The target is a DUF4031 domain-containing protein.

Target sequence: MILIDPPLWPFRGRVWSHMVSDSSYEELHVFAARLGVPPRAFDRDHYDVPSELYQRAIDLGASPVGCQELLSRLTRAGLRRPKRRPTRPPGTAAMNPVPGT

Starting minibinder sequence: MSGSFEENKRRLLRKIEDGLAYVADPRVSDDARLPALQEVWVNLYRFAKKHGISGIEDIARKVDDILMYNAYGDIRRKALEVLREMRRFVRSQ

Modelled complex:
């Protein structure tokens, strides 16, 4: 099942939701492609979805839930991938995370 | 109309104080602290949107980091720090 939280996360002049699958990353990537969310919006275990696409995500079959229910389901599915505390030197190119994800 | 702002500000400060007390309680688990923090954030966000208040993006990022990346460090301490930042921010409005 695709889960999405309300657009409550402001960043760079836009407001964002988190979108996950409680089943598989493959389901999530397929759904994101249908929604028109680019691959760069994926951050290890979720997509950042702009508020303009929130209702479309629901219309395509995403279930609206609060952030804590989203995290609970992601964890129970074994798909949660929290960030590790950085131990690498600054300036190592690895990720371009969207702040507020 | 202006009475609505001051009433909403008082209500929000009360919710922040309630969140601080709950999160500070050593009997509360980290799993319970996260939804408490989120509730206060939702109230701050709605207050800012209703009253056209800017400047909450840094707070939003800190809350999002705690909720989504709770594998880092002391959740109680981090939640208290951002709740105090919310309180300072709202008091300044």
């Amino acid at each position: 099942m695709i889960l999405i939280d309300p657009p409550l996360w402001p960043f760079r002049g836009r407001v964002w939701s988190h979108m996950v699958s409680d089943s598989s990353y493959e389901e999530l990537h397929v759904f994101a492609a249908r929604l028109g969310v680019p691959p760069r919006a994926f951050d290890r275990d979720h997509y950042d979805v702009p508020s303009e696409l929130y209702q479309r995500a629901i219309d395509l079959g995403a279930s609206p839930v609060g952030c804590q229910e989203l995290l609970s389901r992601l964890t129970r599915a074994g798909l949660r991938r929290p960030k590790r505390r950085p131990t690498r030197p600054p300036g190592t190119a690895a990720m371009n995370p969207v702040p507020g994800t | 109309m202006s009475g609505s702002f001051e009433e909403n500000k008082r209500r929000l400060l009360r919710k922040i104080e309630d969140g601080l007390a709950y999160v500070a309680d050593p009997r509360v688990s980290d799993d319970a602290r996260l939804p408490a923090l989120q509730e206060v954030w939702v109230n701050l966000y709605r207050f800012a949107k209703k009253h056209g208040i800017s400047g909450i993006e840094d707070i939003a990022r800190k809350v999002d980091d705690i909720l989504m990346y709770n594998a880092y460090g002391d959740i109680r301490r981090k939640a208290l720090e951002v709740l105090r930042e919310m309180r300072r921010f709202v008091r300044s409005q």

Every structure and binding verdict here is a computed prediction, and none is measured.

## Mutant 1

The binder's P35, on helix 2, rests against target Q68. Its D64, on helix 3, lies on target W9 and hydrogen-bonds to H18. Do P35->L and D64->K make this binder stickier?

Result: No, it is predicted to be about equally sticky, so the start remains the working design. Leucine keeps the Q68 contact. Lysine leaves W9, leans on H18 and forms a salt bridge with target D48, perhaps making up for the lost hydrogen bond.

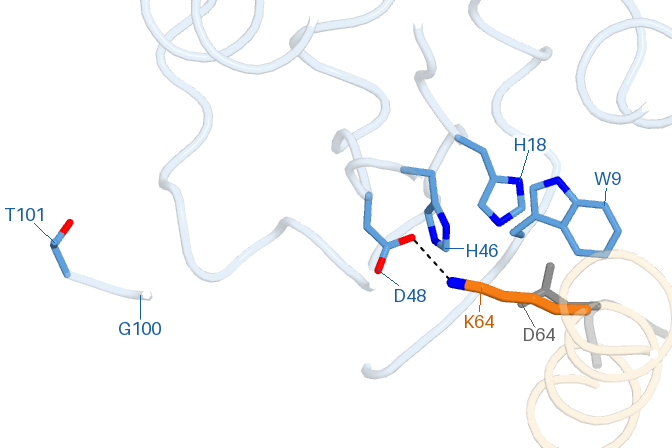
D64->K, with the old side chain gray, the new one orange, and target residues including W9, H18 and D48 blue. In every panel, a dashed line is a polar contact in that particular model; only those that persist from model to model count as bonds in the text.

## Mutant 2

On binder helix 3, R61 has no lasting partner, while V63 touches target W9. Which direction does binding move with R61->Y and V63->T?

Result: Nowhere; predicted binding stays roughly flat, and neither edit is kept. Tyrosine only grazes target K83. Threonine still meets W9, probably because it shares valine's size and branched shape.

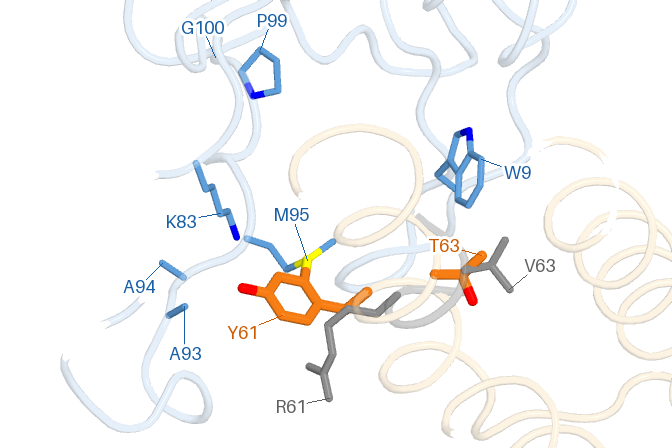
R61->Y and V63->T, shown with target residues including W9 and K83.

## Mutant 3

The binder's Y45, on helix 2, covers L8 and P10 of a target strand, and its loop residue A71 touches target P82. If the binder carried Y45->T and A71->I, would binding get stronger?

Result: No, it is predicted to weaken greatly, and both edits are dropped. No reliable bound arrangement emerges. Threonine may be too short to replace the aromatic ring, although the bulkier isoleucine could also contribute.

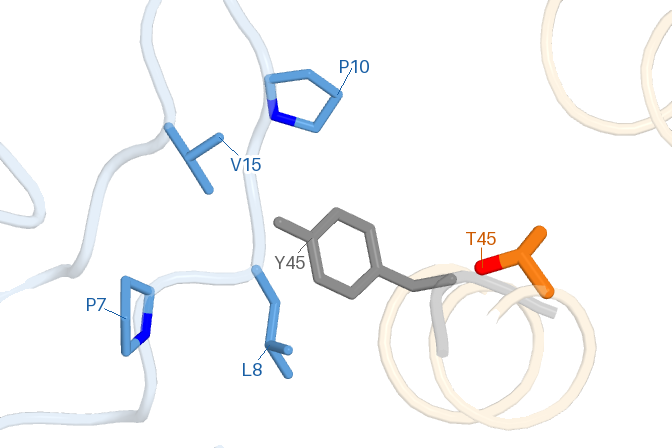
Y45->T beside target P7, L8, P10 and V15.

## Mutant 4

Binder L34, on helix 2, makes no steady contact. Binder E57, on helix 3, lies along target P10 and F11 and hydrogen-bonds to the R12 backbone. Do L34->E and E57->L make a better or a worse binder?

Result: A far worse binder, by prediction, so the working design stands. The mutant cannot be placed on the target with confidence. Leucine's side chain cannot accept a hydrogen bond, a plausible cost, but the new charge at binder position 34 is not tested separately.

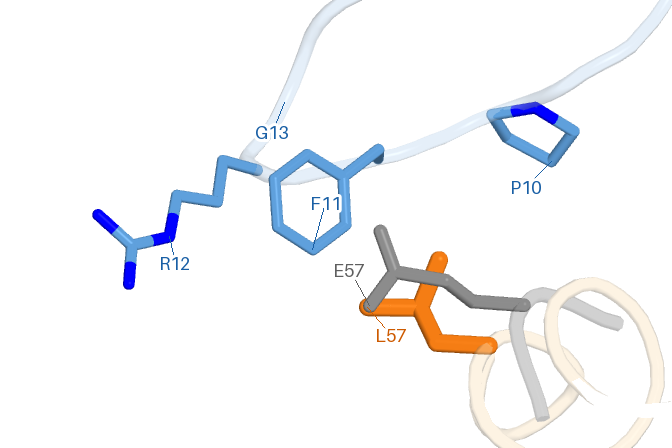
E57->L with target P10, F11, R12 and G13.

## Mutant 5

The binder's M68, on helix 3, nestles among target H18, H46 and L71, its backbone hydrogen-bonded to R80. Binder L34 still has no regular partner. Are L34->H and M68->S bad news for binding?

Result: Yes, predicted binding suffers, and the pair is set aside. The new contacts are uncertain. Small, polar serine would probably leave methionine's space unfilled, though histidine may share the blame.

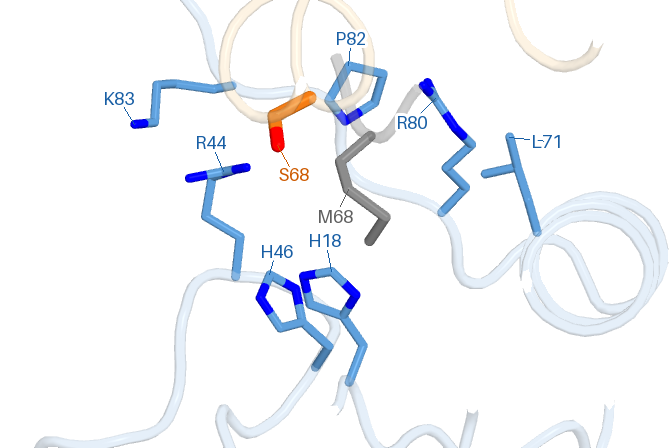
M68->S amid target residues including H18, H46, L71 and R80.

## Mutant 6

Binder D64 engages target W9 and H18, while the binder's loop residue Y72 lies against target R84, R85 and P86. What's the verdict on D64->F and Y72->W?

Result: Unfavourable, with weaker predicted binding, so neither edit stays. There is no trustworthy complex to inspect. Phenylalanine offers neither aspartate's hydrogen bond nor the salt bridge lysine makes here, which may matter, as may tryptophan's bulk.

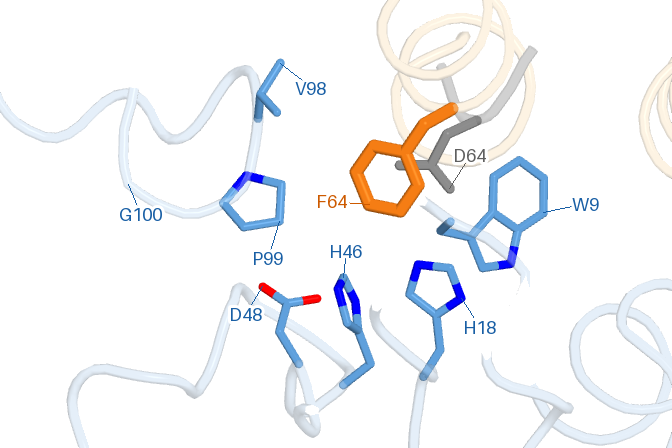
D64->F near target W9, H18, H46 and D48.

## Mutant 7

Return to binder M68, whose flexible side chain sits among target H18, H46 and L71. Does M68->F make this binder stickier?

Result: Yes, stickier in the prediction, and F68 enters the working design. The ring keeps those neighbours and also reaches target L70. A broad, flat side chain seems to fill this patch of histidines and leucines better. The gain belongs to this lone edit, and comes despite lost hydrogen bonds from binder position 68 to target R80 and from binder Q38 to the target's Q68 backbone.

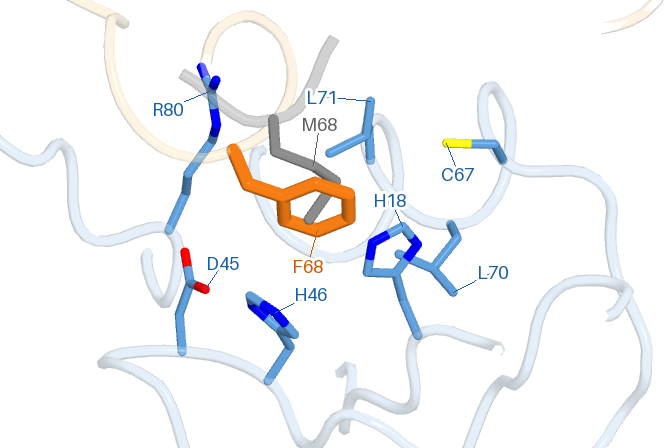
M68->F among target residues including H18, H46, L70 and L71.

## Mutant 8

Binder Q38, on helix 2, now only brushes target C67 and Q68. Binder D74, on helix 4, has no stable contact. Which direction does binding move with Q38->A and D74->E?

Result: Sharply upward, as computed, and both edits join the working design. Alanine brushes the same residues, glutamate finds no partner, and binder V42 now meets target L8. Removing an underused polar side chain may let helix 2 settle more comfortably, but the contacts hardly explain so large a gain, and neither edit is tested alone.

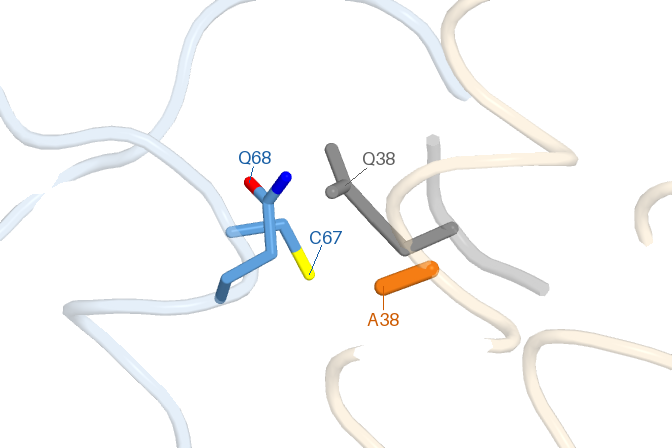
Q38->A opposite target C67 and Q68.

## Mutant 9

The binder's W41, on helix 2, hydrogen-bonds to the backbone of target L8 and presses on W9 and P10. If the binder carried W41->Y, would binding get stronger?

Result: No, it is expected to stay about the same, and W41 remains. Tyrosine preserves the hydrogen bond and the W9 contact. It gives up target P10, which binder I56 picks up. Either aromatic hydrogen-bond donor appears able to serve here.

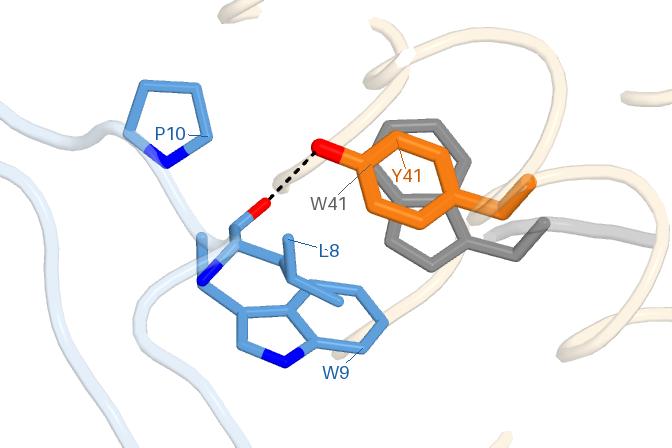
W41->Y alongside target L8, W9 and P10.

## Mutant 10

Binder V63 and D64 both touch target W9, and the aspartate also bonds to target H18. Do V63->A and D64->S make a better or a worse binder?

Result: A much worse binder is predicted, and the edits are discarded. Alanine scarcely reaches W9, while serine touches it but makes no bond to H18. Earlier mutants tolerate threonine at 63 and lysine at 64, so the likely trouble is shrinking both side chains with no comparable interaction in return.

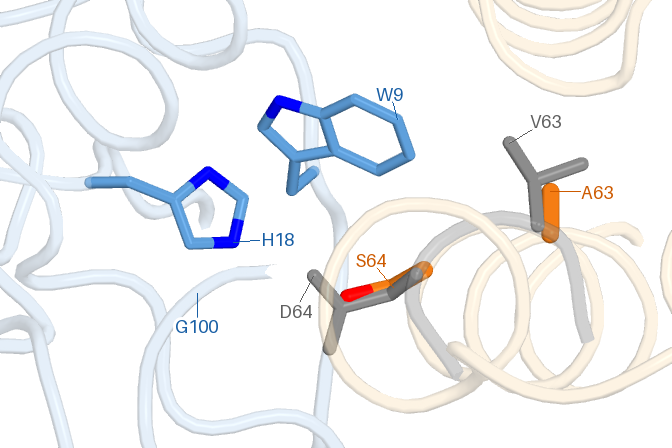
V63->A and D64->S with target W9, H18 and G100.

## Mutant 11

In the working design, E39 on helix 2 touches target Q68, and binder R61 now rests on target F11. Are E39->W and R61->E bad news for binding?

Result: Yes, modelled binding declines, so neither is adopted. Both new side chains keep the old partners, but binder E57 loses its hold on target F11 and the R12 backbone. A second negative charge one helical turn away may displace E57, although an effect of the tryptophan cannot be excluded.

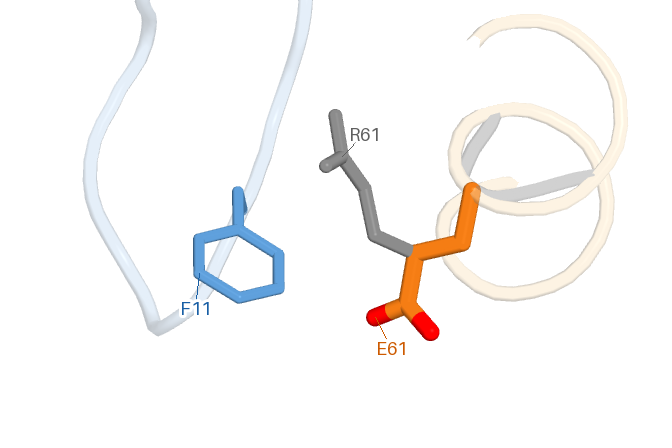
R61->E next to target F11, with the old binder laid onto the new pose.

## Mutant 12

The binder's A60, on helix 3, sets its methyl group against target P10. What's the verdict on A60->D?

Result: Strongly unfavourable, with far weaker predicted binding, so alanine stays. No dependable binding geometry is found. Aspartate is larger and charged, and pressing it against proline's nonpolar ring would probably crowd the site and strip water from the charge without compensation.

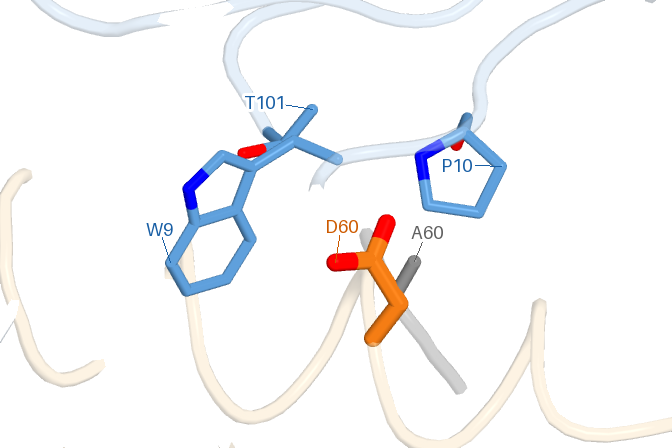
A60->D with target W9, P10 and T101.

## Mutant 13

Binder R46, on helix 2, has no consistent target contact, while binder A60 sits on target P10. Do R46->E and A60->F make this binder stickier?

Result: No, it is predicted to be far less sticky, and the working design is unchanged. Where the mutant would sit is unclear. Phenylalanine is nonpolar, so taken with the aspartate result this suggests that room at position 60 is limited. The charge reversal at 46 may add its own cost.

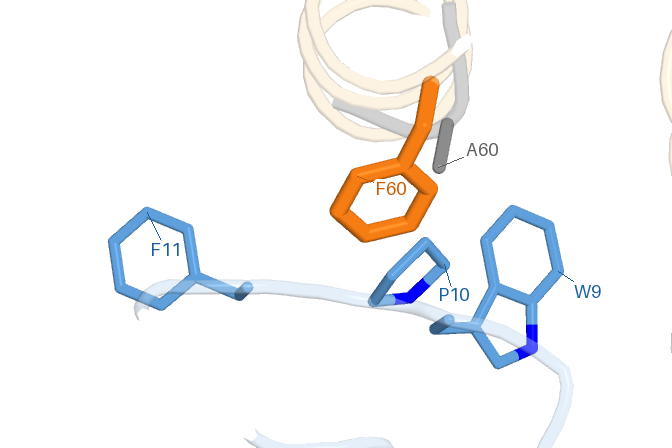
A60->F beside target W9, P10 and F11.

## Mutant 14

Consider binder Y45 again, its ring spread over target L8 and P10. Which direction does binding move with Y45->Q?

Result: Steeply downward in the prediction, so tyrosine is retained. Glutamine touches L8 and even hydrogen-bonds to its backbone, but misses P10. Meanwhile binder W41 loses its own L8 bond and P10 contact. The tyrosine ring seems both to cover the target strand and to support its neighbour, which a new hydrogen bond does not make up for.

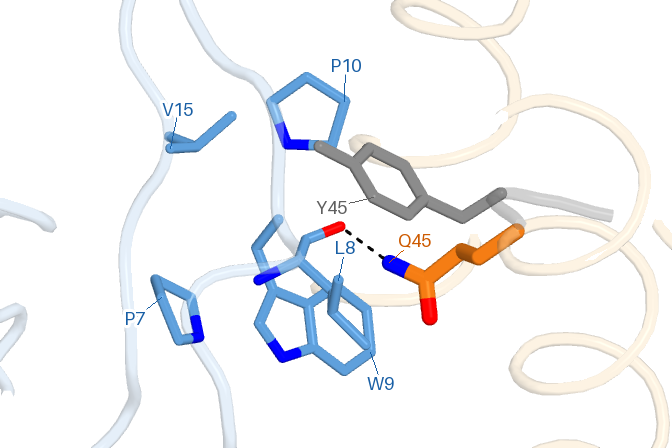
Y45->Q with target P7, L8, W9, P10 and V15.

## Mutant 15

Binder R46 still lacks a steady partner, and the binder's loop residue N70 only skims target R80, P82 and K83. If the binder carried R46->L and N70->A, would binding get stronger?

Result: Yes, it is predicted to strengthen, and both edits pass into the working design. Leucine lightly touches target L8. The backbones of binder A70 and I66 now hydrogen-bond to target R80, binder L34 also meets R80, and binder F68 reaches target L74, while binder Y69 leaves target H46. A smaller residue may let the loop fit around R80, though the credit belongs to the pair.

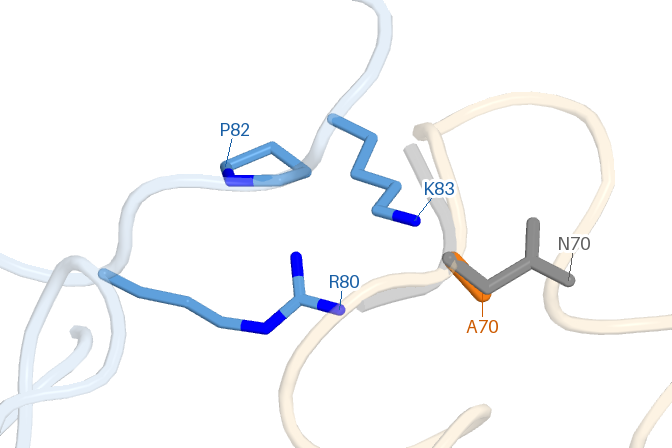
N70->A near target R80, P82 and K83.

## Mutant 16

On binder helix 2, A38 now sits against target C67, and Y45 covers target L8 and P10. Do A38->L and Y45->V make a better or a worse binder?

Result: A far worse one, as modelled, and neither edit is carried forward. Leucine spreads over target W9, C67 and Q68, but valine holds only L8, and binder W41 again loses its bond to that residue's backbone. This echoes the other replacements of Y45. Leucine may also push the helix outward, since binder L34 and E39 lose their contacts.

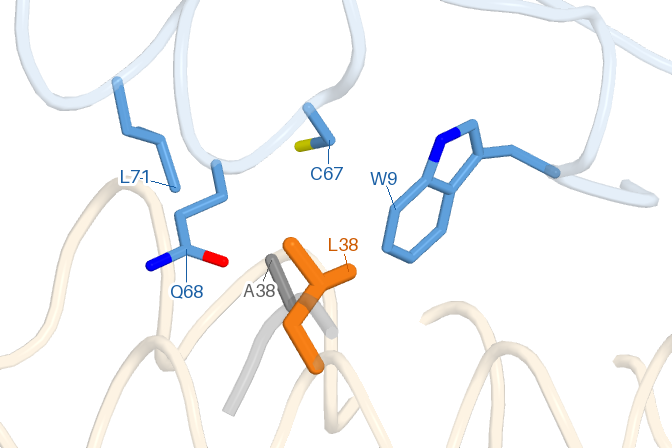
A38->L among target W9, C67, Q68 and L71.

## Mutant 17

The binder's L67, on helix 3, spans target W9 and L71, and its backbone hydrogen-bonds to target R80. Is L67->V bad news for binding?

Result: No, the predicted news is neutral, and leucine stays. The shorter valine loses W9 but keeps L71 and the backbone bond. Perhaps other binder residues already cover W9 well enough.

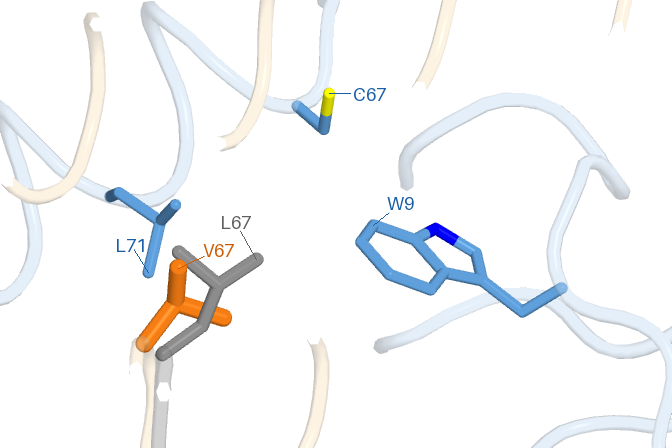
L67->V with target W9, C67 and L71.

## Mutant 18

Binder L34 now leans on target R80, and binder A60 still faces target P10. What's the verdict on L34->K and A60->R?

Result: Very unfavourable, with much weaker computed binding, so both edits are left behind. No convincing complex is obtained. Arginine probably overfills position 60, in line with the other larger residues tried there, and lysine could be repelled by the positive charge of target R80.

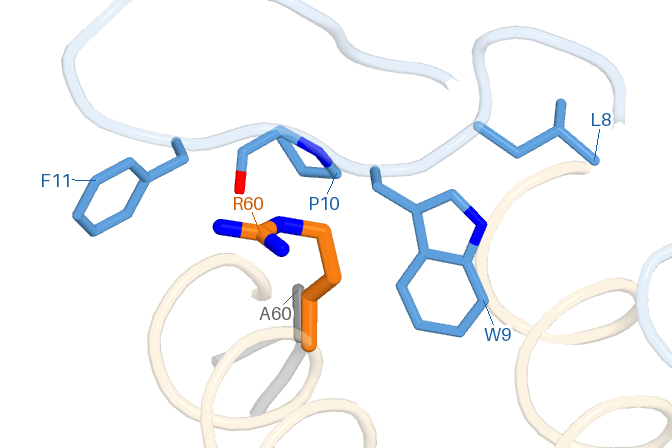
A60->R with target L8, W9, P10 and F11, the mutant laid onto the earlier design's pose.

## What this target wants

The best design in the series is mutant 15, which carries Q38->A, R46->L, M68->F, N70->A and D74->E. It is predicted to bind far better than the start, with a confidently modelled interface.

Final sequence: MSGSFEENKRRLLRKIEDGLAYVADPRVSDDARLPALAEVWVNLYLFAKKHGISGIEDIARKVDDILFYAAYGEIRRKALEVLREMRRFVRSQ

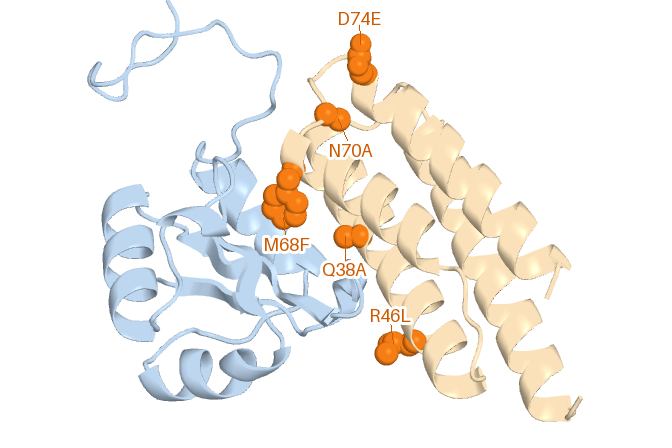
The whole final complex, with the target pale blue, the binder pale orange, and side chains that differ from the start as orange spheres.

The predictions favour close coverage of the target strand from L8 to F11. On the binder, that means tyrosine at 45, an aromatic hydrogen-bond donor at 41, and a small alanine at 60 against target P10. Paired edits suggest, less firmly, keeping glutamate at 57 for the target's R12 backbone, a valine-sized residue at 63, and a side chain at 64 that can make a polar link to target H18 or D48.

At the target patch formed by H18, H46, L70, L71 and L74, the predictions prefer phenylalanine to methionine at binder position 68, while leucine or valine serves at 67. They also favour the edit pairs that put alanine at 38, facing target C67, and at 70, where the binder's backbone bonds to target R80.

The clearest things to avoid, on these predictions, are trading the ring at binder position 45 for a smaller side chain and adding charge or bulk at 60. Shrinking 63 and 64 together also fares badly. Serine at 68, glutamate at 61 and polar residues at 34 deserve caution, though each appears only alongside another edit.